Interviewer: A phenylalanine in a loop is the only aromatic residue at this site on a DUF2922 domain-containing protein from Clostridiaceae. The binder is a nanobody, numbered sequentially along its chain.

Target: MNQRLELNFVKTDGAGARISLPNPDTSLEAEAVQNAMEAMIATDVFAPGGVALAAAQSARIVTTEITELDFEV

Starting nanobody: QVQLQESGGGLVQAGGSLRLSCAASGIDIGYQVMAWYRQTPGKQRERIAIIFFLNLTDYVDSVKGRFTISRDDAKNTMYLQMNSLIPEDTAVYYCNLLIVTPSYGREFWGRGTQVTVSS

Co-folded model of the target and the binder:
């Protein structure tokens, strides 16, 4: 089972930006994620396409399940 | 009473390595944003490495591949492993901790530790 943490932001020009992190901690709480996103905005470390992040929009954990179908080739 | 104390600086030959430590007291560094800055005389202090939750990190181009930021939550200490040092890395290195919530932010700084790289 593969998990990713997707962080969605609004940039200063109003466009959306998504930053994805692999293998999130199993005990990750929503408040900790929100505070981390605020820190990413405040530090201005991430500027996708050269445009700074303005606000945290949402965050989600995406889980992908792959079931291999058994057939001869 | 948050305090940050850098250690591990000193004189090293070009091509050598140093490991800087930043010990924190008065605050648990778990999930906090921390960074290393450096400053040479006559220039502005520059952030060179930053670490977020889930060990998300970023580096300025001049140190990528040579420097590694990390932390040990059990020892409440952040590290900077500095490899393949060059004379241009000579600077005072500062530890930084940033607390940010939706409603406020605060920064804490160490006193700095000198790193001198001789040719």
């Amino acid at each position: 089972m593969n998990q990713r943490l997707e962080l969605n932001f609004v940039k200063t020009d109003g466009a959306g930006a998504r930053i994805s992190l692999p293998n999130p901690d199993t005990s990750l709480e929503a408040e900790a994620v929100q505070n981390a996103m605020e820190a990413m905005i405040a530090t201005d470390v991430f500027a996708p396409g050269g445009v700074a992040l303005a606000a945290a929009q949402s965050a989600r954990i995406v889980t992908t399940e792959i079931t291999e179908l058994d057939f001869e080739v | 009473q948050v305090q940050l104390q850098e250690s591990g600086g000193g004189l090293v030959q070009a091509g050598g390595s140093l490991r800087l430590s930043c010990a924190a007291s008065g605050i648990d560094i778990g999930y906090q944003v921390m960074a290393w800055y450096r400053q040479t005389p006559g220039k502005q202090r520059e952030r060179i490495a930053i670490i977020f939750f889930l060990n998300l990190t970023d580096y300025v181009d001049s140190v990528k591949g040579r420097f590694t930021i990390s932390r040990d939550d059990a020892k409440n200490t952040m590290y900077l492993q500095m490899n393949s040092l060059i004379p241009e890395d000579t600077a005072v290195y500062y530890c930084n901790l940033l607390i940010v919530t939706p409603s406020y932010g605060r920064e804490f700084w160490g006193r700095g530790t000198q790193v001198t790289v001789s040719s």

Designer: That residue is the target's Phe46, just beyond a helix bearing Ala36, Ala39 and Met40. Every structure and outcome here is computed, with no binding measurements behind it.

Interviewer: The first mutant changes CDR2 phenylalanine 52 to isoleucine and phenylalanine 53 to asparagine. Phe52 touches target Met40, Val45 and Phe46; Phe53 touches target Leu5, Leu21, Leu28, Val33 and Ala36. Estimate the effect on binding.

Designer: Likely impairs it, with no reliable pose predicted. Losing both rings probably leaves this greasy surface poorly covered.

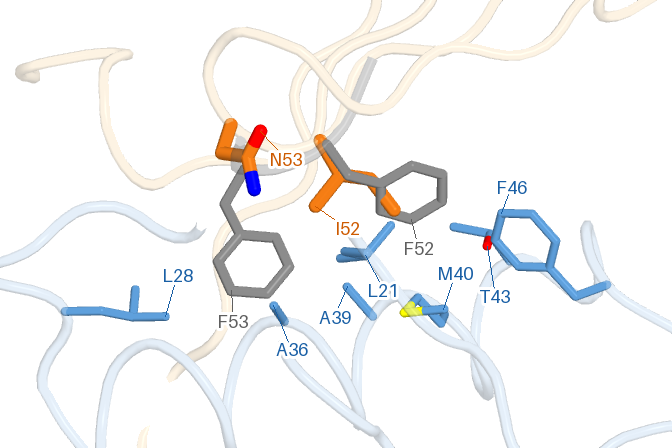
Phenylalanine 52 to isoleucine and phenylalanine 53 to asparagine, overlaid on the parent pose near target Leu21, Met40 and Phe46, with old side chains gray, new ones orange and target residues blue. Here and below, any dashes link polar atoms that lie close in one sampled model; only those that persist from model to model count as bonds in the text.

Interviewer: Take tyrosine 31 to glycine in CDR1 and leucine 56 to methionine in CDR2. Tyr31 grazes target Asp25 and Ser27; Leu56 meets target Leu21, Met40 and Phe46. Does it bind more or less avidly than the parent sequence?

Designer: Less avidly, by prediction, and its placement is uncertain. Either glycine's flexibility or methionine's different shape could be responsible.

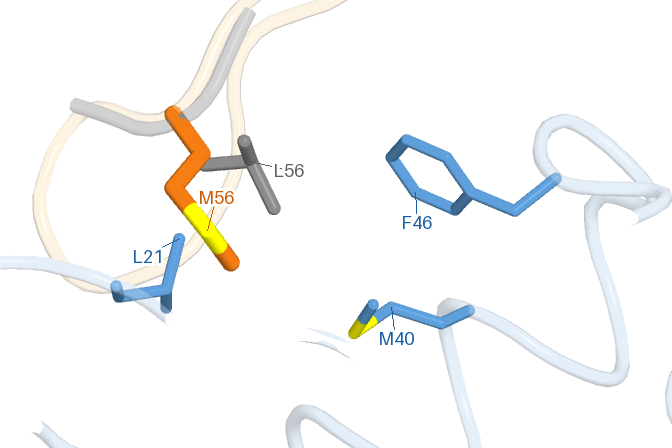
Leucine 56 to methionine, overlaid on the parent pose by target Leu21, Met40 and Phe46.

Interviewer: Label phenylalanine 53 to methionine with leucine 54 to aspartate as gain, loss or neutral. Both old residues touch target Leu5 and Leu21, and Leu54 also reaches Pro24.

Designer: A predicted loss, without a dependable pose. Burying a charge among leucines is probably costly, though the missing ring may matter too.

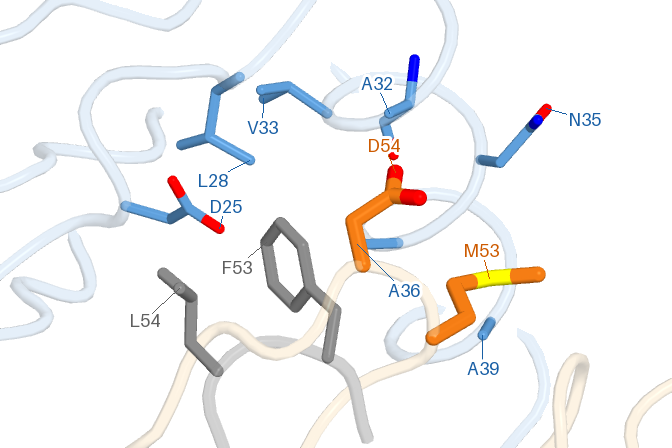
Phenylalanine 53 to methionine and leucine 54 to aspartate, with target Leu28, Val33 and Ala36.

Interviewer: Consider glycine 30 to arginine in CDR1 and aspartate 58 to asparagine in CDR2. Gly30 has no steady contact; Asp58 rests on target Val45. Your estimate?

Designer: Likely improves binding greatly, and this becomes the parent sequence. Arg30 forms a salt bridge with target Asp25, while Asn58 keeps Val45 without placing a charge against it. Either could help on this acidic target. The binder's Val100 loses target Ala42.

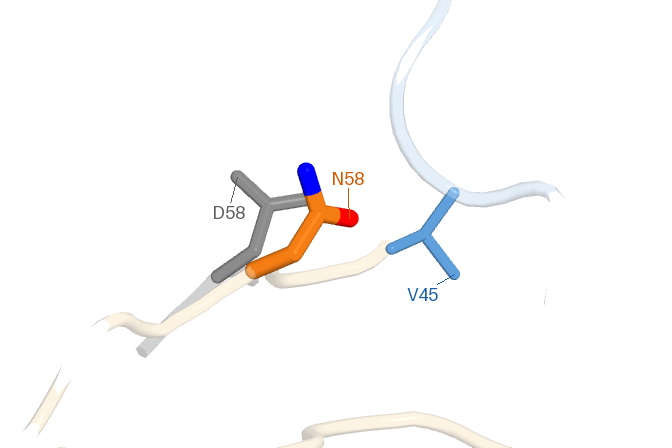
Aspartate 58 to asparagine beside target Val45.

Interviewer: CDR3's Thr101 lies against target Asn35. With threonine 101 to serine, is binding more or less avid?

Designer: Much less avid, the model says. Ser101 holds no steady contact, Val100 loses target Glu38, Pro102 loses target Gln34, and Tyr31 loses its hydrogen bond to target Asp25. Threonine's methyl may help seat the loop in this parent.

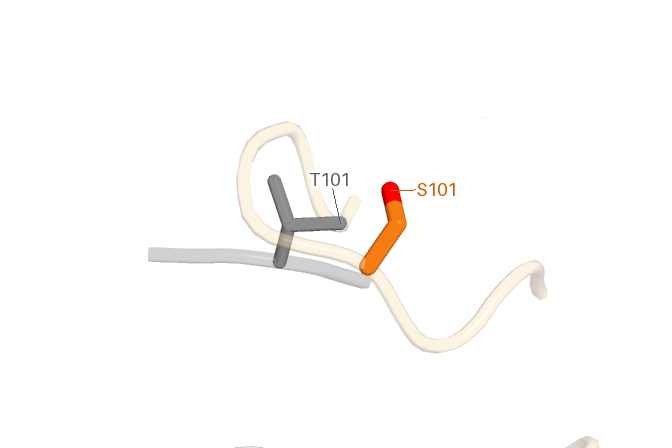
Threonine 101 to serine, with the old binder overlaid on the new pose and no target residue close enough to draw.

Interviewer: How would you label phenylalanine 53 to tyrosine with leucine 54 to phenylalanine? Phe53 now touches target Leu5, Leu7, Leu21, Leu28, Val33 and Ala36; Leu54 touches target Leu21 and Pro24.

Designer: A predicted gain, and both are carried forward. Phe54 takes over the hydrophobic patch of target Leu5, Leu7, Leu21, Val33, Ala36 and Met40. Tyr53 lies against target Leu28, Ala32 and Val33 and hydrogen-bonds to the Glu29 backbone. Tyr31 also shifts toward target Glu29. The rings appear to divide the work, one filling the patch and one securing its rim.

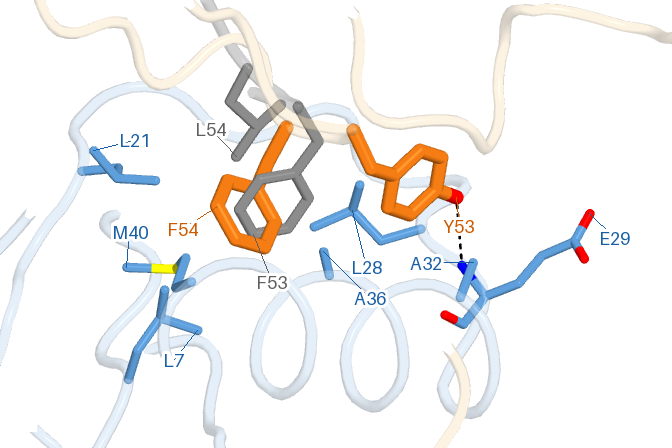
Phenylalanine 53 to tyrosine and leucine 54 to phenylalanine, with target Leu7, Leu21, Glu29 and Met40.

Interviewer: Estimate valine 33 to aspartate in CDR1 with tyrosine 53 to tryptophan. The binder's Val33 touches target Ala39, and Tyr53 holds that rim.

Designer: Likely impairs binding severely, and no trustworthy pose emerges. Aspartate may dislike facing alanine, and tryptophan is bulkier and lacks the hydroxyl.

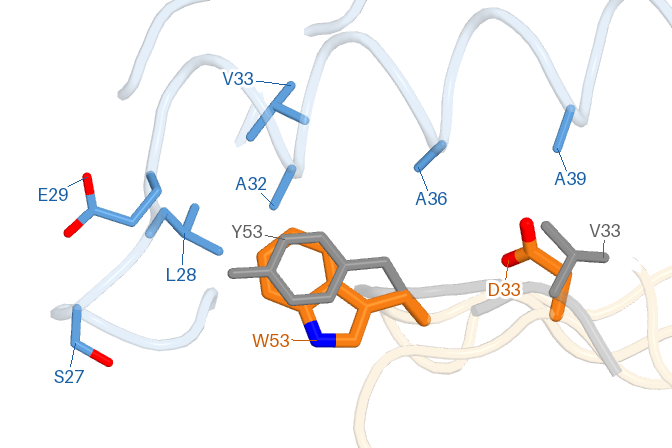
Valine 33 to aspartate and tyrosine 53 to tryptophan, near target Glu29, Ala36 and Ala39.

Interviewer: And valine 33 to asparagine alone, at that same Ala39 contact? More or less avid?

Designer: Predicted to be more avid, so it joins the parent sequence. Asn33 reaches target Ala36 as well as Ala39. Framework Arg47 adds contact with target Thr43, and Val100 regains target Ala42, although Tyr31 loses a hydrogen bond to target Glu29. A compact, neutral amide seems to fit this helix face.

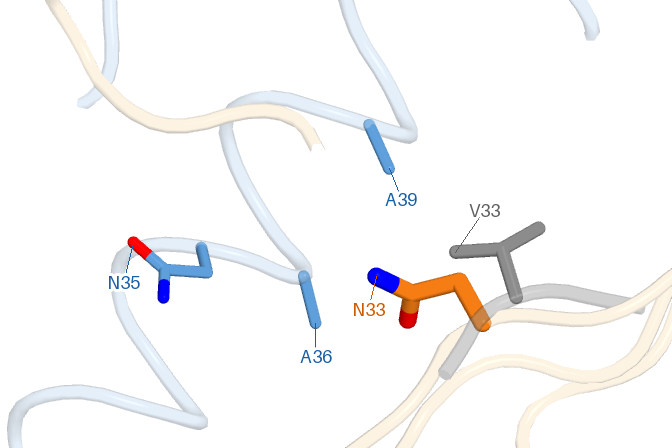
Valine 33 to asparagine, facing target Asn35, Ala36 and Ala39.

Interviewer: Label leucine 56 to isoleucine with tyrosine 104 to histidine. Leu56 sits on target Leu21, Met40 and Phe46; CDR3's Tyr104 has no lasting contact.

Designer: A computed loss. Ile56 keeps Leu21 and Phe46 but drops Met40, and His104 makes no steady contact either. Isoleucine's shape is the likelier cause, though this pair cannot establish that.

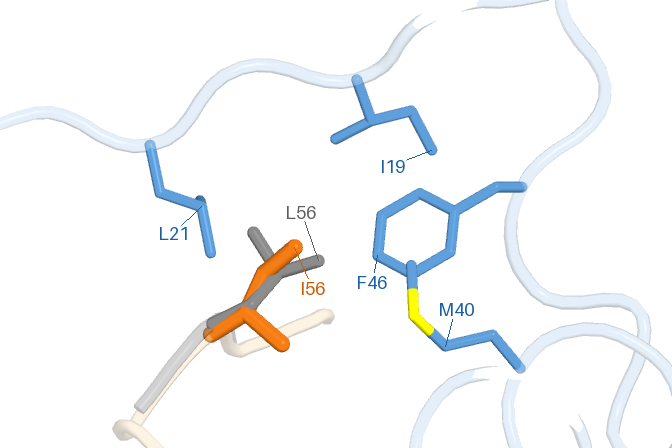
Leucine 56 to isoleucine among target Ile19, Leu21, Met40 and Phe46.

Interviewer: Threonine 101 to serine returns in the current parent sequence, where Thr101 still touches target Asn35. What do you estimate?

Designer: Likely maintains binding, so the parent stays. Ser101 only brushes target Asn35 and Glu38, and Val100 loses target Ala42. The same mutation can evidently cost much or little depending on its background; perhaps stronger anchoring elsewhere now compensates.

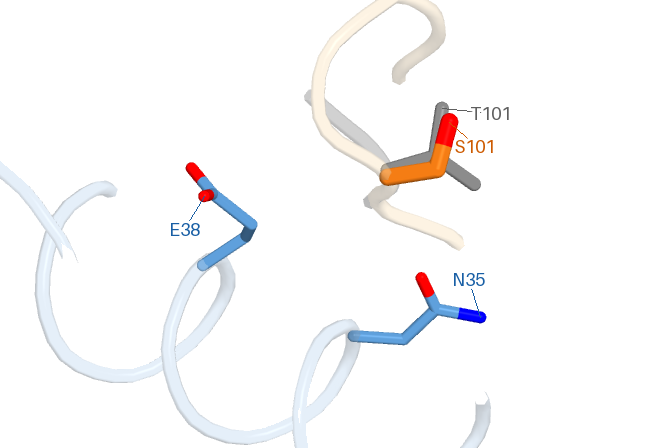
Threonine 101 to serine near target Asn35 and Glu38.

Interviewer: Suppose tyrosine 53 to phenylalanine and phenylalanine 54 to leucine. Tyr53 bonds to the target's Glu29 backbone and Phe54 fills the hydrophobic patch. More or less avid?

Designer: Far less avid in the prediction. Phe53 moves back into the patch, Leu54 retreats to target Leu21 and Pro24, and the backbone bond disappears. This reversal supports the value of the pair without separating its members.

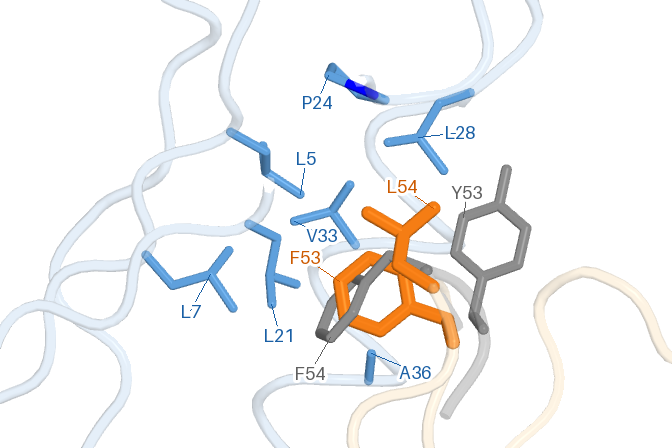
Tyrosine 53 to phenylalanine and phenylalanine 54 to leucine, with target Leu5, Leu21, Pro24 and Val33.

Interviewer: What label fits asparagine 33 to glycine with threonine 101 to isoleucine? Asn33 touches target Ala36 and Ala39, and Thr101 touches target Asn35.

Designer: A large predicted loss. Neither replacement makes steady contact, while Val100 loses target Ala42 and Pro102 loses target Glu38. The hold on the helix probably loosens at both places.

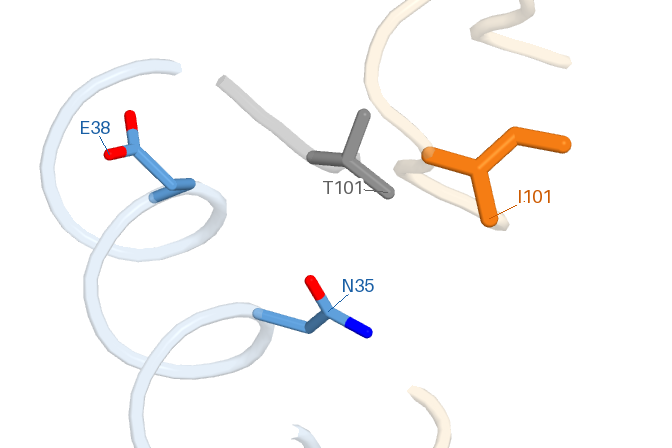
Threonine 101 to isoleucine near target Asn35 and Glu38.

Interviewer: Estimate asparagine 33 to leucine with leucine 56 to valine. Asn33 faces those two alanines; Leu56 contacts target Leu21, Met40 and Phe46.

Designer: Likely impairs binding badly, leaving the pose unresolved. Leucine may crowd the helix, valine may fall short, or both.

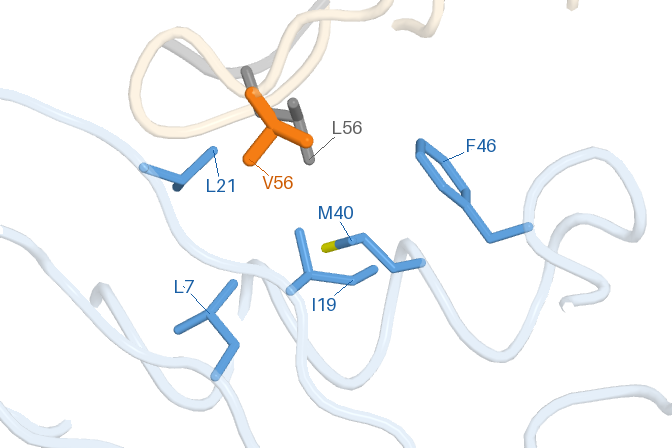
Leucine 56 to valine with target Leu7, Leu21, Met40 and Phe46.

Interviewer: Now isoleucine 50 to valine with leucine 56 to isoleucine, both in CDR2. Ile50 covers target Thr43 and Val45, and Leu56 has its same three partners. More or less avid?

Designer: Less avid, as modelled. Val50 keeps only Val45, presumably because it is shorter, and Val100 loses target Ala42. Ile56 retains all three partners here, so any cost it carries goes beyond a missing contact.

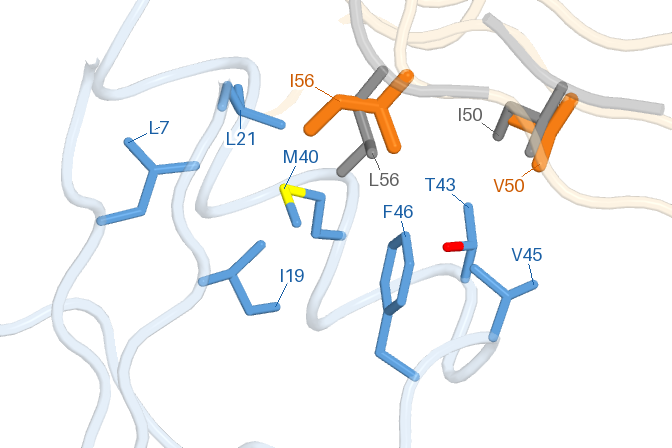
Isoleucine 50 to valine and leucine 56 to isoleucine, with target Leu21, Met40, Thr43, Val45 and Phe46.

Interviewer: Label leucine 56 to isoleucine by itself, starting from those contacts with target Leu21, Met40 and Phe46.

Designer: A predicted loss. Ile56 misses Met40, and the mutant fares worse even though Arg30 regains its salt bridge to target Asp25 and bonds to Ser27. Branching next to the backbone probably suits this spot less well than leucine's shape.

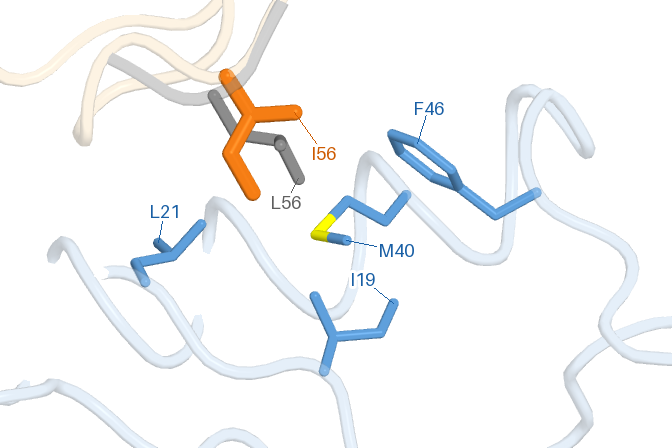
Leucine 56 to isoleucine beside target Ile19, Leu21, Met40 and Phe46.

Interviewer: Asn58 touches target Val45, and Val100 touches target Glu38, Ala39 and Ala42. Estimate asparagine 58 to valine with valine 100 to methionine.

Designer: Likely maintains binding, and the parent is kept. Val58 adds target Phe46, while Met100 keeps the same partners. Both positions seem tolerant, unless opposite effects cancel.

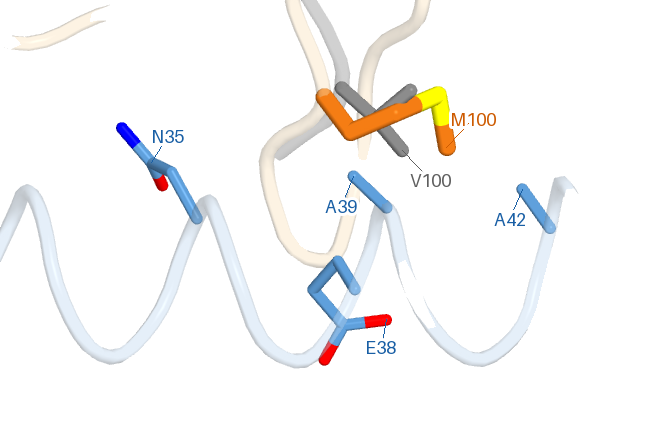
Valine 100 to methionine with target Asn35, Glu38, Ala39 and Ala42.

Interviewer: Take tyrosine 53 to phenylalanine with leucine 98 to arginine. Tyr53 bonds to the target's Glu29 backbone; CDR3's Leu98 rests on target Ala39. More or less avid?

Designer: Expected to be much less avid, with no convincing pose. Phenylalanine cannot make that hydrogen bond, and arginine brings a long, charged chain to an alanine. Either could be decisive.

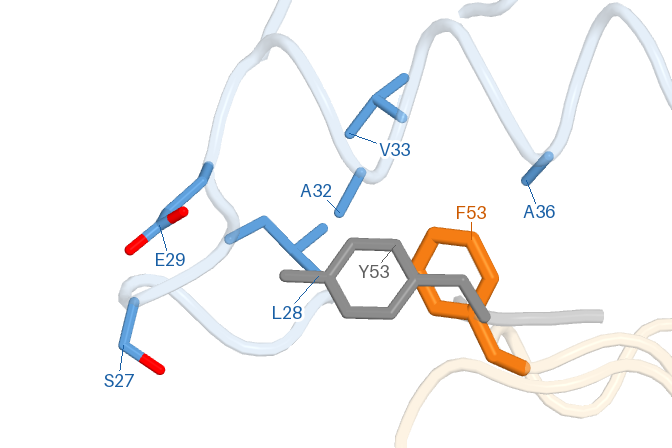
Tyrosine 53 to phenylalanine near target Leu28, Glu29, Ala32 and Val33.

Interviewer: Label isoleucine 50 to asparagine with tyrosine 53 to methionine. Ile50 covers target Thr43 and Val45; Tyr53 meets target Leu28, Glu29, Ala32 and Val33.

Designer: A large computed loss. Asn50 scarcely reaches Thr43 and Val45. Met53 turns toward target Leu5, Val33 and Ala36 and makes no backbone bond, while Asn33 and Arg47 also lose contacts. Both ends of the interface appear weakened.

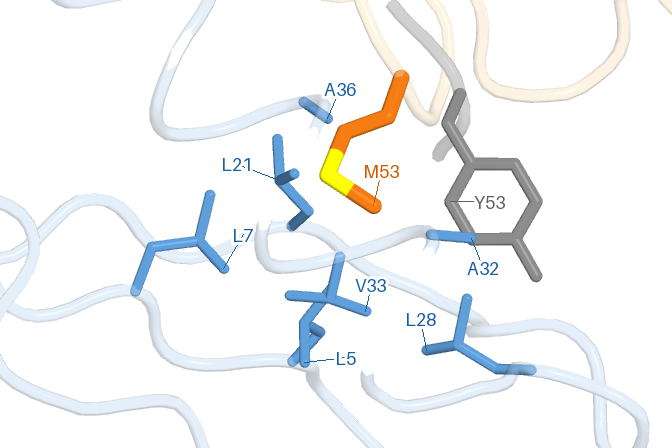
Isoleucine 50 to asparagine and tyrosine 53 to methionine, showing position 53 with target Leu5, Val33 and Ala36.

Interviewer: Which design is best overall?

Designer: The one carrying Arg30, Asn33, Tyr53, Phe54 and Asn58. It is predicted to bind far better than the start, with a confidently modelled interface.

Final nanobody: QVQLQESGGGLVQAGGSLRLSCAASGIDIRYQNMAWYRQTPGKQRERIAIIFYFNLTNYVDSVKGRFTISRDDAKNTMYLQMNSLIPEDTAVYYCNLLIVTPSYGREFWGRGTQVTVSS

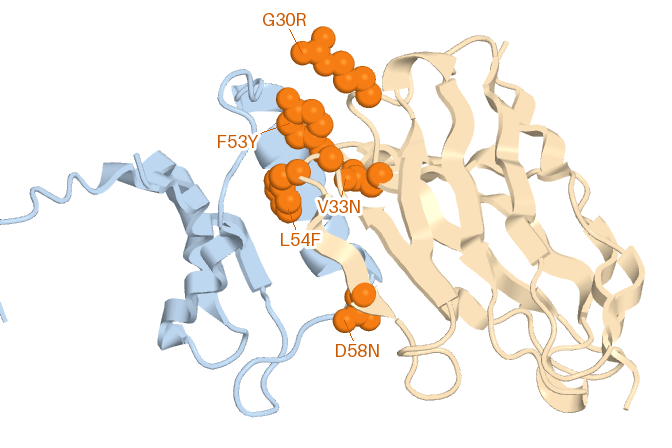
The final complex, with the target pale blue, the binder pale orange and side chains that differ from the start as orange spheres.

Interviewer: What does this target want from a binder?

Designer: The predictions favor a hydrophobic CDR2 core. Phe54 fills the patch around target Leu5, Leu7 and Leu21, paired with Tyr53, which bonds to the Glu29 backbone. Phe52 and Leu56 cover target Met40 and Phe46, and Ile50 covers target Thr43 and Val45, with Arg47 bonding to the Thr43 backbone.

Along the target helix, they favor compact, neutral Asn33 facing Ala36 and Ala39, supported by Leu98, Val100, Thr101 and Pro102. Arg30 and an uncharged residue 58 come in together, though the Arg30 salt bridge is not a steady feature of the final model.

They disfavor isoleucine at 56 and, depending on background, serine at 101. Judging from paired mutations only, they also argue against charges at 33, 54 or 98, smaller side chains at 50, and giving up the aromatic pair at 53 and 54.